# Side-chain swaps in a minibinder against a stress responsive A/B barrel domain protein

The target is a stress responsive A/B barrel domain protein from unclassified Candidatus Fermentibacteria.

Target sequence: MVRHVVMWKVRESGEPGAGPVNALRVKRALESLNGRIPGLKRLEVSVGRSSQPESSEIVLFSEFESMEALEGYREHPAHTAVLPIVRSVCSERRGVDYETD

Starting binder sequence: SKYVEISVSPGGFDEPDERIRVPEERAEELRRHLEELLEDFERFLERRRRAEEEEEEEEEEEELEELARRLFDAFWDLFRSTLRQAREAMEEEH

In silico complex, binder last:
């Protein structure tokens, strides 16, 4: 299997709704991909907070059958359709991809 | 063969600005460390999911926030350290 883990910071600025509300929008959009992406075994999103400096952060945990499935996910129309929401809410992105047994 | 790849996009969501494949001699230990952190994170996700299903999420917010903070910090520190080491290894190739 292949694990794809991504972490984003949530933008501070935002007229009403604040970071936590926007983070939930991203969580729902990303988790809606479950059952729609070939070879996606699971995808879960959690919203956390950092205290130094105080900010909201989002972690995506996902698992794919293979590297080929992960590459297909990156190009899949359902994934592409979610990107505008994530781009509007999130900033700094960090990720790791690794193989598991 | 198994591998670990790290990506960073300081400017936002789009394509990662930089991707670094972790050298094979370090990949096995890093992968094992990531699996340990992610097992803790999976337990956190399970607890959060149950809280959302049963009732509202007010009662254990502080505990979950503390766990999330620990995991985010640990993951970020590991990520930065690995990235720095990989860059140093590449600079020796001048």
């Amino acid at each position: 299997m292949v694990r794809h883990v991504v972490m984003w910071k949530v933008r501070e600025s935002g007229e009403p709704g604040a970071g936590p509300v926007n983070a939930l929008r991203v969580k729902r959009a990303l988790e809606s991909l479950n059952g729609r992406i070939p070879g996606l075994k699971r995808l879960e999103v959690s919203v956390g907070r950092s205290s130094q400096p105080e900010s909201s952060e989002i972690v995506l945990f996902s698992e794919f059958e293979s590297m080929e499935a992960l590459e297909g996910y990156r190009e899949h129309p359902a994934h592409t359709a979610v990107l505008p929401i994530v781009r509007s809410v999130c900033s700094e992105r960090r990720g790791v991809d690794y193989e598991t047994d | 063969s198994k591998y670990v790849e790290i990506s960073v996009s300081p400017g936002g969501f789009d394509e990662p600005d930089e991707r670094i494949r972790v050298p094979e001699e370090r990949a096995e230990e890093l992968r094992r460390h990531l699996e340990e952190l992610l097992e803790d994170f999976e337990r956190f996700l399970e607890r959060r999911r149950r809280a959302e299903e049963e009732e509202e999420e007010e009662e254990e917010e502080e505990e979950l926030e503390e766990l999330a903070r620990r995991l985010f910090d640990a993951f970020w520190d590991l990520f930065r350290s690995t990235l720095r080491q990989a860059r140093e290894a590449m600079e020796e190739e001048h």

All structures and changes in binding described here are predictions rather than measurements.

## The helices along target residues S46 to S51

The first candidate, F41I+E65Y+F72H, scores below the starting design. Binder F41 lies against target S46 and V59, which I41 no longer holds, and H72 touches target M7 and E57 but gives up G48 and V59. Y65 reaches target R49 and S50, apparently too little to offset the lost packing.

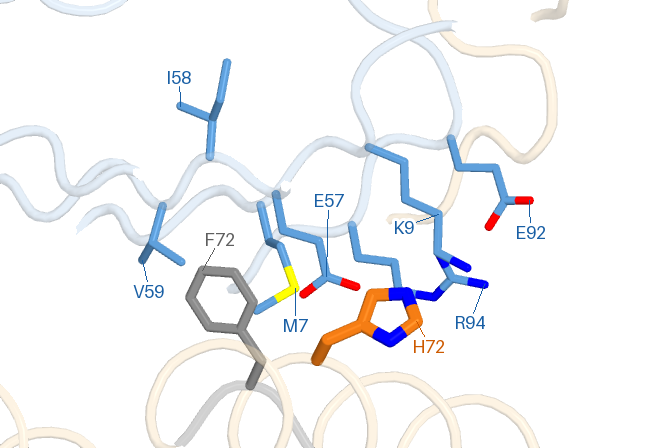
F72H near target M7, E57 and V59, with the old side chain gray, the new one orange and target residues blue. Here and below, any dashes link polar atoms that lie close in one sampled model; the discussion ignores those that don't recur across predictions.

With E65L alone, predicted binding is weaker. Binder E65 has no stable target contact, and the variant cannot be placed reliably, so the contacts offer no explanation.

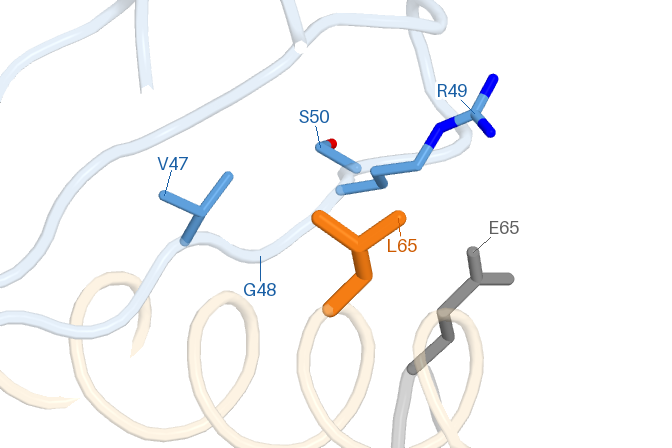
E65L, overlaid on the earlier design's pose, beside target V47 to S50.

A68Q+R80N increases predicted affinity and becomes the best design so far. Neither original residue engages the target steadily. Q68 now hydrogen bonds to target S46 and the V47 backbone while resting on G48, and N80 hydrogen bonds to target R94. Both amides find polar partners, and either could account for the gain.

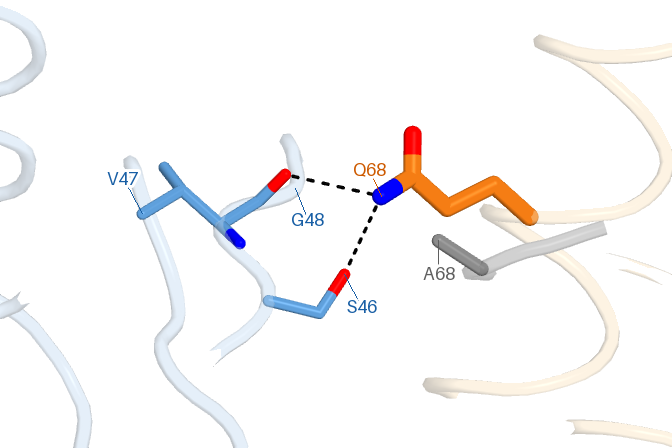
A68Q with target S46, V47 and G48.

I6F+Q68Y leaves predicted binding about the same and is not kept. Either residue at binder position 6 touches target V96. Y68 bonds to the backbone of target S46 and E57, but binder F72 loses its contact with target S46 to G48, suggesting that one ring merely takes over from another.

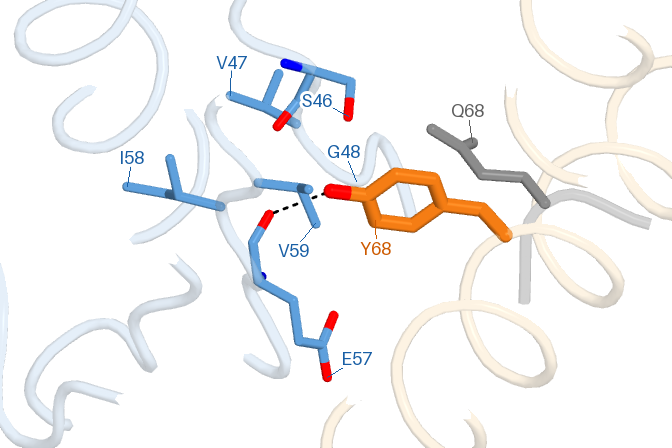
Q68Y among target S46, V47, G48 and E57.

## The paired strand and the aromatic face

The predicted effect of S9T is neutral, and serine stays. Both residues lean on target R93 and pair with it through the backbone, so the extra methyl group seems to add nothing.

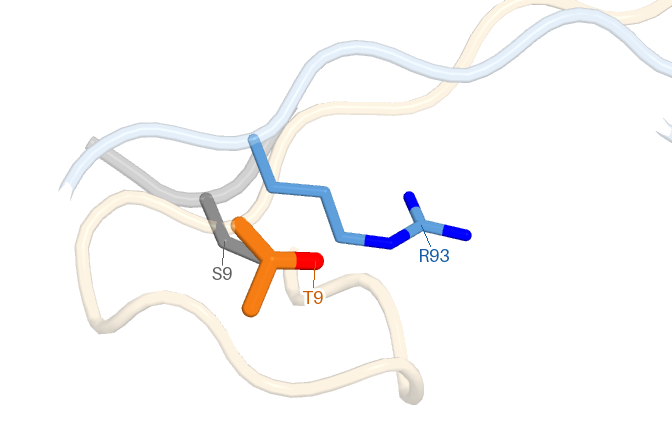
S9T beside target R93.

E42P+F72W scores far below the best design so far. P42 loses the salt bridge to target R42, and proline may also distort the binder's first helix. W72 retains target M7, G48, E57 and V59 but trades S46 and V47 for I58. The cost cannot be divided between the swaps.

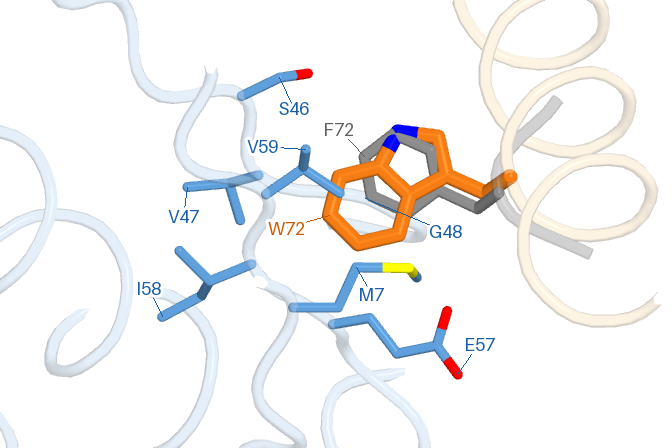
F72W with target M7, G48, E57, I58 and V59.

For K2N+F41L+F75L+L78F, predicted affinity holds level, and the swaps are dropped. N2 loses a marginal contact with target E99, position 41 shifts from target S46 to F61, and L75 keeps target V59 but not M7. Binder position 78 remains off the interface. Leucine appears adequate at 41 and 75 in this combination.

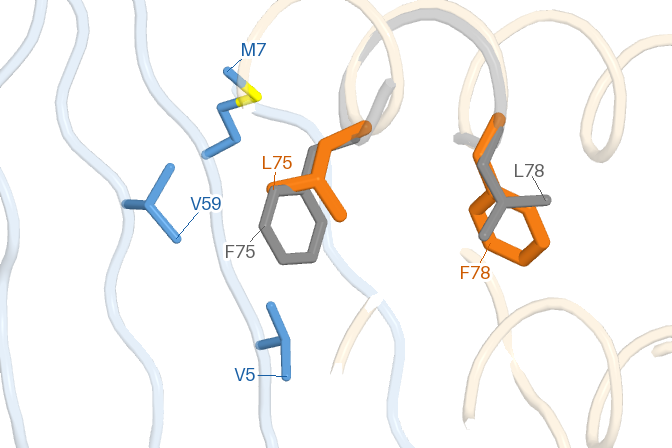
F75L+L78F with target V5, M7 and V59.

I6K+R31Y+R69T+F72V is expected to be a much weaker binder. Before the swaps, I6 touches target V96, R31 touches target Y98, R69 grazes the target's R49–S51 loop, and F72 covers a broad patch including target M7 and V59. No dependable pose emerges afterward, so the loss of that ring is only a plausible cause.

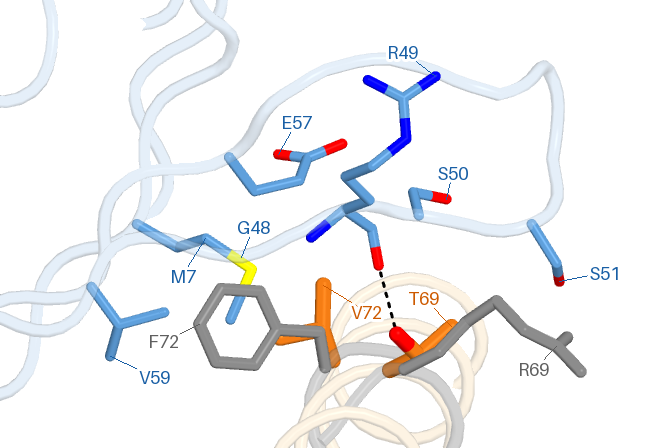
R69T+F72V near target M7, R49, S51, E57 and V59.

Y3F+F79I makes little difference to predicted binding and is set aside. At position 3, contact extends from target M67 to D97, Y98 and E99, including a backbone hydrogen bond to the last. I79 keeps target R94 and V96 but releases V5, M7 and G95. Binder F75 picks up target V5 and V96, perhaps compensating.

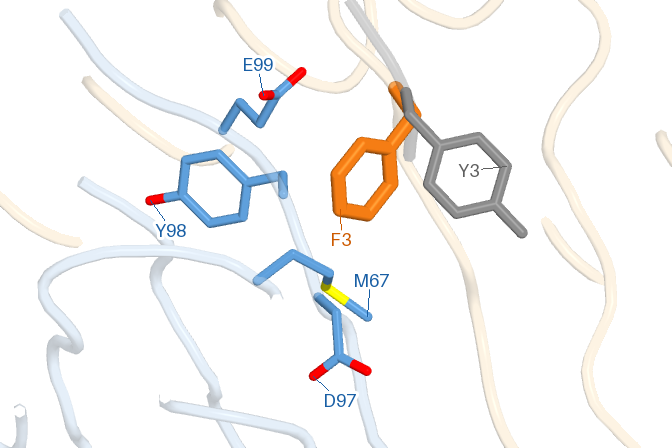
Y3F with target M67, D97, Y98 and E99.

S9G has a positive predicted effect and is carried forward. Glycine preserves the backbone hydrogen bond to target R93 while giving up serine's packing there. Elsewhere, binder F41 and E42 reach target F61, and E42 gains a salt bridge to target R3. Removing the side chain may let the binder settle differently against the sheet.

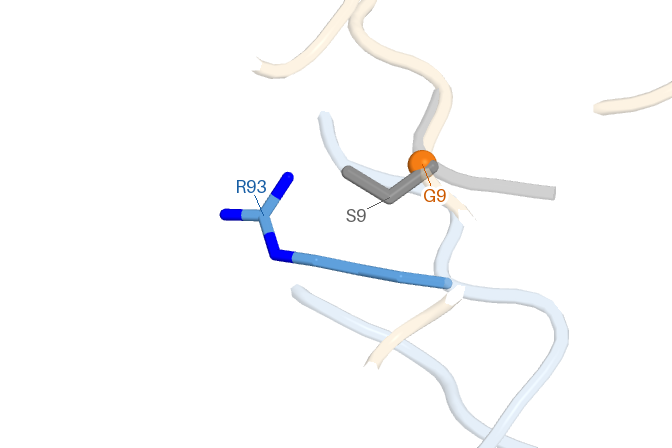
S9G next to target R93.

## The helices over the target's sheet

Predicted affinity decreases with W76Y+F79Q. Binder W76 spans target M7, K9, E57 and R94, whereas tyrosine loses K9 and the hydrogen bond to E57. Q79 bonds to the backbone of target G95 but abandons M7 and V96. These nonpolar target side chains probably prefer hydrophobic cover.

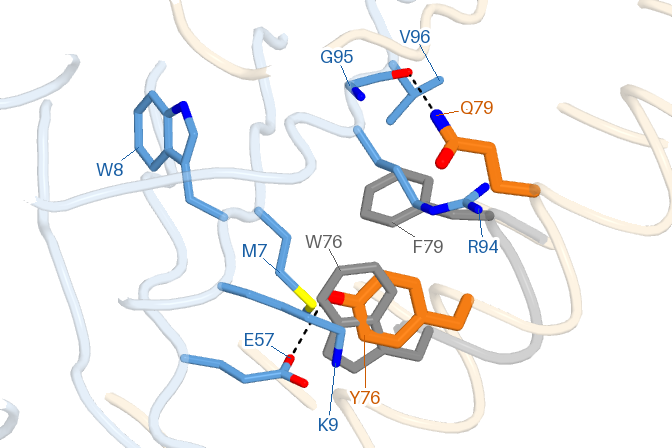
W76Y+F79Q with target M7, K9, E57 and R94 to V96.

S7T+L38F scores below the best design so far. T7 reproduces serine's bonds to target R93 and G95. F38 keeps target V5 and F61 but exchanges Y98 for R3 and E63, while binder F41 loses packing and E42 loses its bridge to target R3. Crowding by the larger ring is a possible reason.

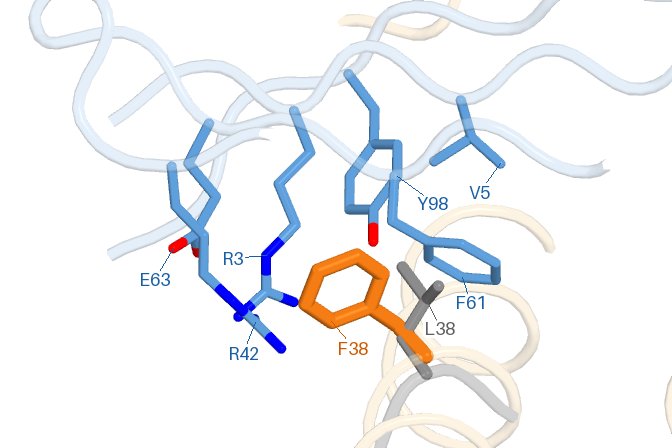
L38F among target R3, V5, F61, E63 and Y98.

For L34Q+E35Q+F44L, the predicted effect is strongly negative. L34 rests on target V96 and Y98, E35 on target Y98, and F44 skims target S46; none of the replacements holds a contact. Binder V4 and R31 also leave target Y98. A polar residue at 34 may unsettle this hydrophobic cluster, although that swap is not tested alone.

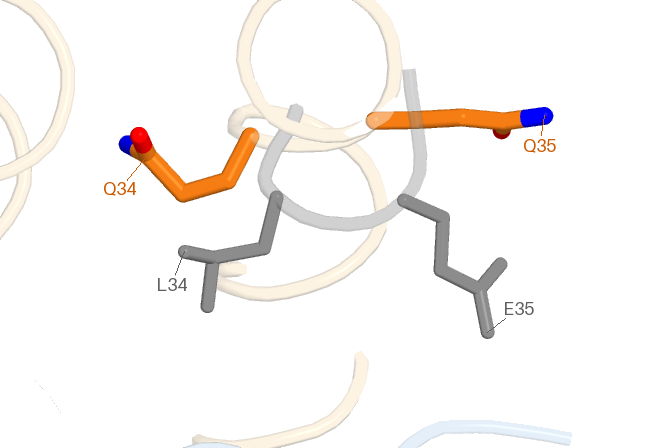
L34Q+E35Q, with the old binder overlaid on the new pose and no target residue near enough to draw.

## The loops and the margins of the interface

P10H+G11E scores about level with the best design so far and is not retained. E11 replaces glycine's glancing contacts with a salt bridge to target R11, while H10 loses the backbone hydrogen bond to target E92. The two changes may cancel.

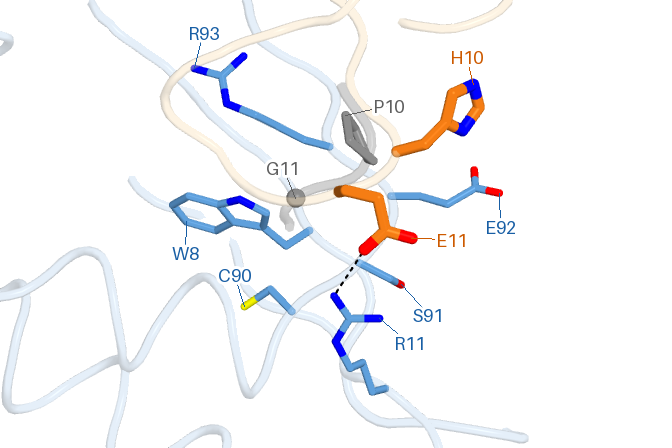
P10H+G11E near target R11, S91 and E92.

With G9Y+R19Y+W76Q+F79V, predicted binding is much weaker. Y9 still pairs with target R93, and Y19 removes a positive charge near target R74. However, Q76 keeps only target M7, and V79 merely brushes target V96. Lost packing from the second helix is a likely cost, and giving up G9 may add to it.

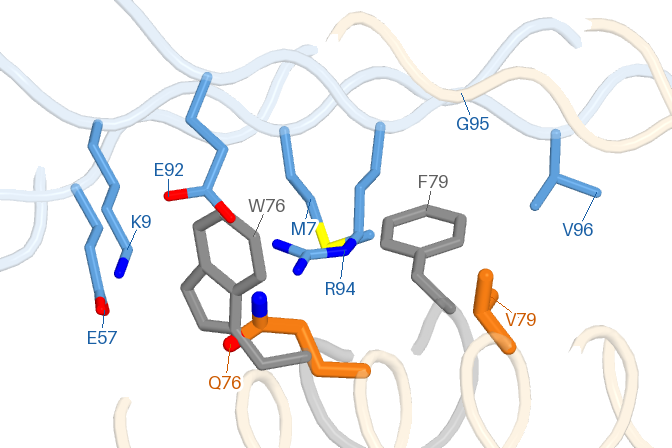
W76Q+F79V with target M7, K9, E57, R94 and V96.

S7R+F13Y+R19K is expected to be a weaker binder. R7 keeps the backbone pairing with target G95 but loses serine's hydrogen bond to target R93 and brings a like charge near target R74. This may outweigh K19 withdrawing from that same arginine and Y13 trading a faint contact with target R87 for packing against L83.

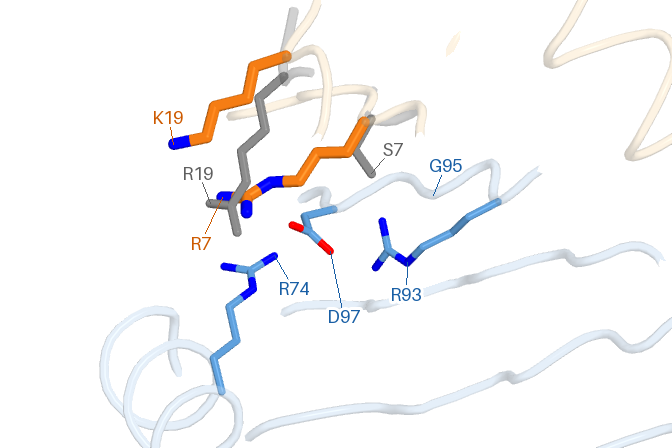
S7R+R19K with target R74, R93, G95 and D97.

R69S has a negative predicted effect. Arginine lies along target S50 and S51, whereas serine bonds to the backbone of target R49. Binder F72 also loses target R49 and S50, and binder F41 loses target F61. The new hydrogen bond seems a poor exchange for this packing.

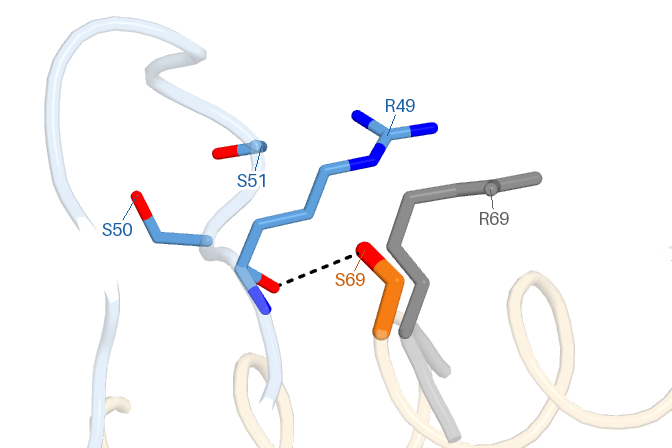
R69S beside target R49, S50 and S51.

For V4I+F13G+R48E, predicted binding is stronger, and all three swaps are kept. I4 adds target V96 to the existing Y98 contact, and G13 sacrifices only a light touch on target R87. Binder R48 has no steady partner at this stage, but E48 hydrogen bonds to target S46 and forms a salt bridge with target R49, as binder E61 now does too. Fuller packing and matched charges could both contribute.

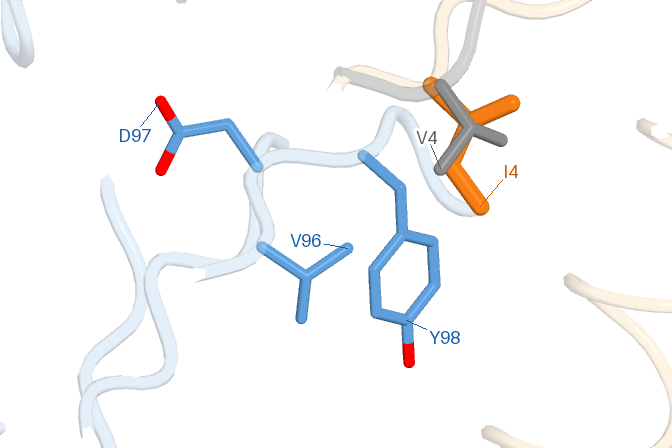
V4I with target V96, D97 and Y98.

E5I+V8A+L38V+E62R scores above the best design so far and is adopted. I5 preserves backbone pairing with target D97 while removing a nearby negative charge, and binder R19 gains a salt bridge to that aspartate. A8 still touches target R94, V38 keeps target F61 but trades V5 and Y98 for R3, and position 62 stays out of contact. Relief of repulsion is a plausible, though not isolated, cause of a gain that comes despite binder Y3 losing its bonds to target E99.

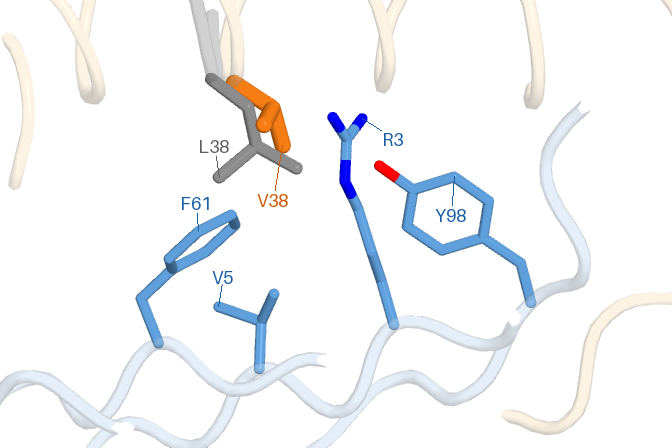
L38V among target R3, V5, F61 and Y98.

## The interface as a whole

The best design overall carries V4I+E5I+V8A+S9G+F13G+L38V+R48E+E62R+A68Q+R80N. It scores far above the starting design, and its interface is predicted with confidence.

Final binder sequence: SKYIIISAGPGGGDEPDERIRVPEERAEELRRHLEELVEDFERFLERERRAEEEEEEEEEERELEELQRRLFDAFWDLFNSTLRQAREAMEEEH

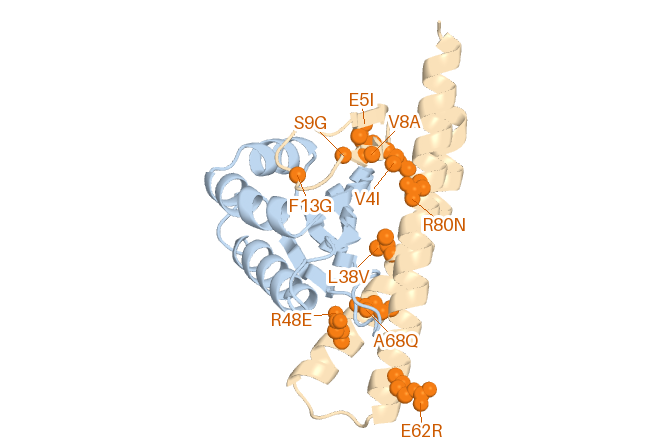
The final complex, with the target pale blue, the binder pale orange and side chains that differ from the start as orange spheres.

The predictions favor a binder strand that pairs with target D97, G95 and R93 through positions 5, 7 and 9. The preferred residues are uncharged at 5, serine at 7 and glycine at 9, the only gain traced to a single swap. Beside the strand, they favor aliphatic side chains at binder 4 and 34 against target V96 and Y98, with F72, W76 and a sizeable hydrophobic residue at 79 covering the sheet around target M7, V59 and R94. Binder 38 suits valine or leucine, and 41 and 75 tolerate leucine.

At the margins, the models favor E48 and Q68 facing target S46 to R49, R69 near the adjoining loop, E42 facing target R3 and R42, and N80 facing target R94. They disfavor leucine at binder 65 and serine at 69. On the less direct evidence of combined swaps, they also argue against replacing F72 or W76, and against proline at 42, a polar residue at 34, an aromatic ring at 38 or a positive charge at 7.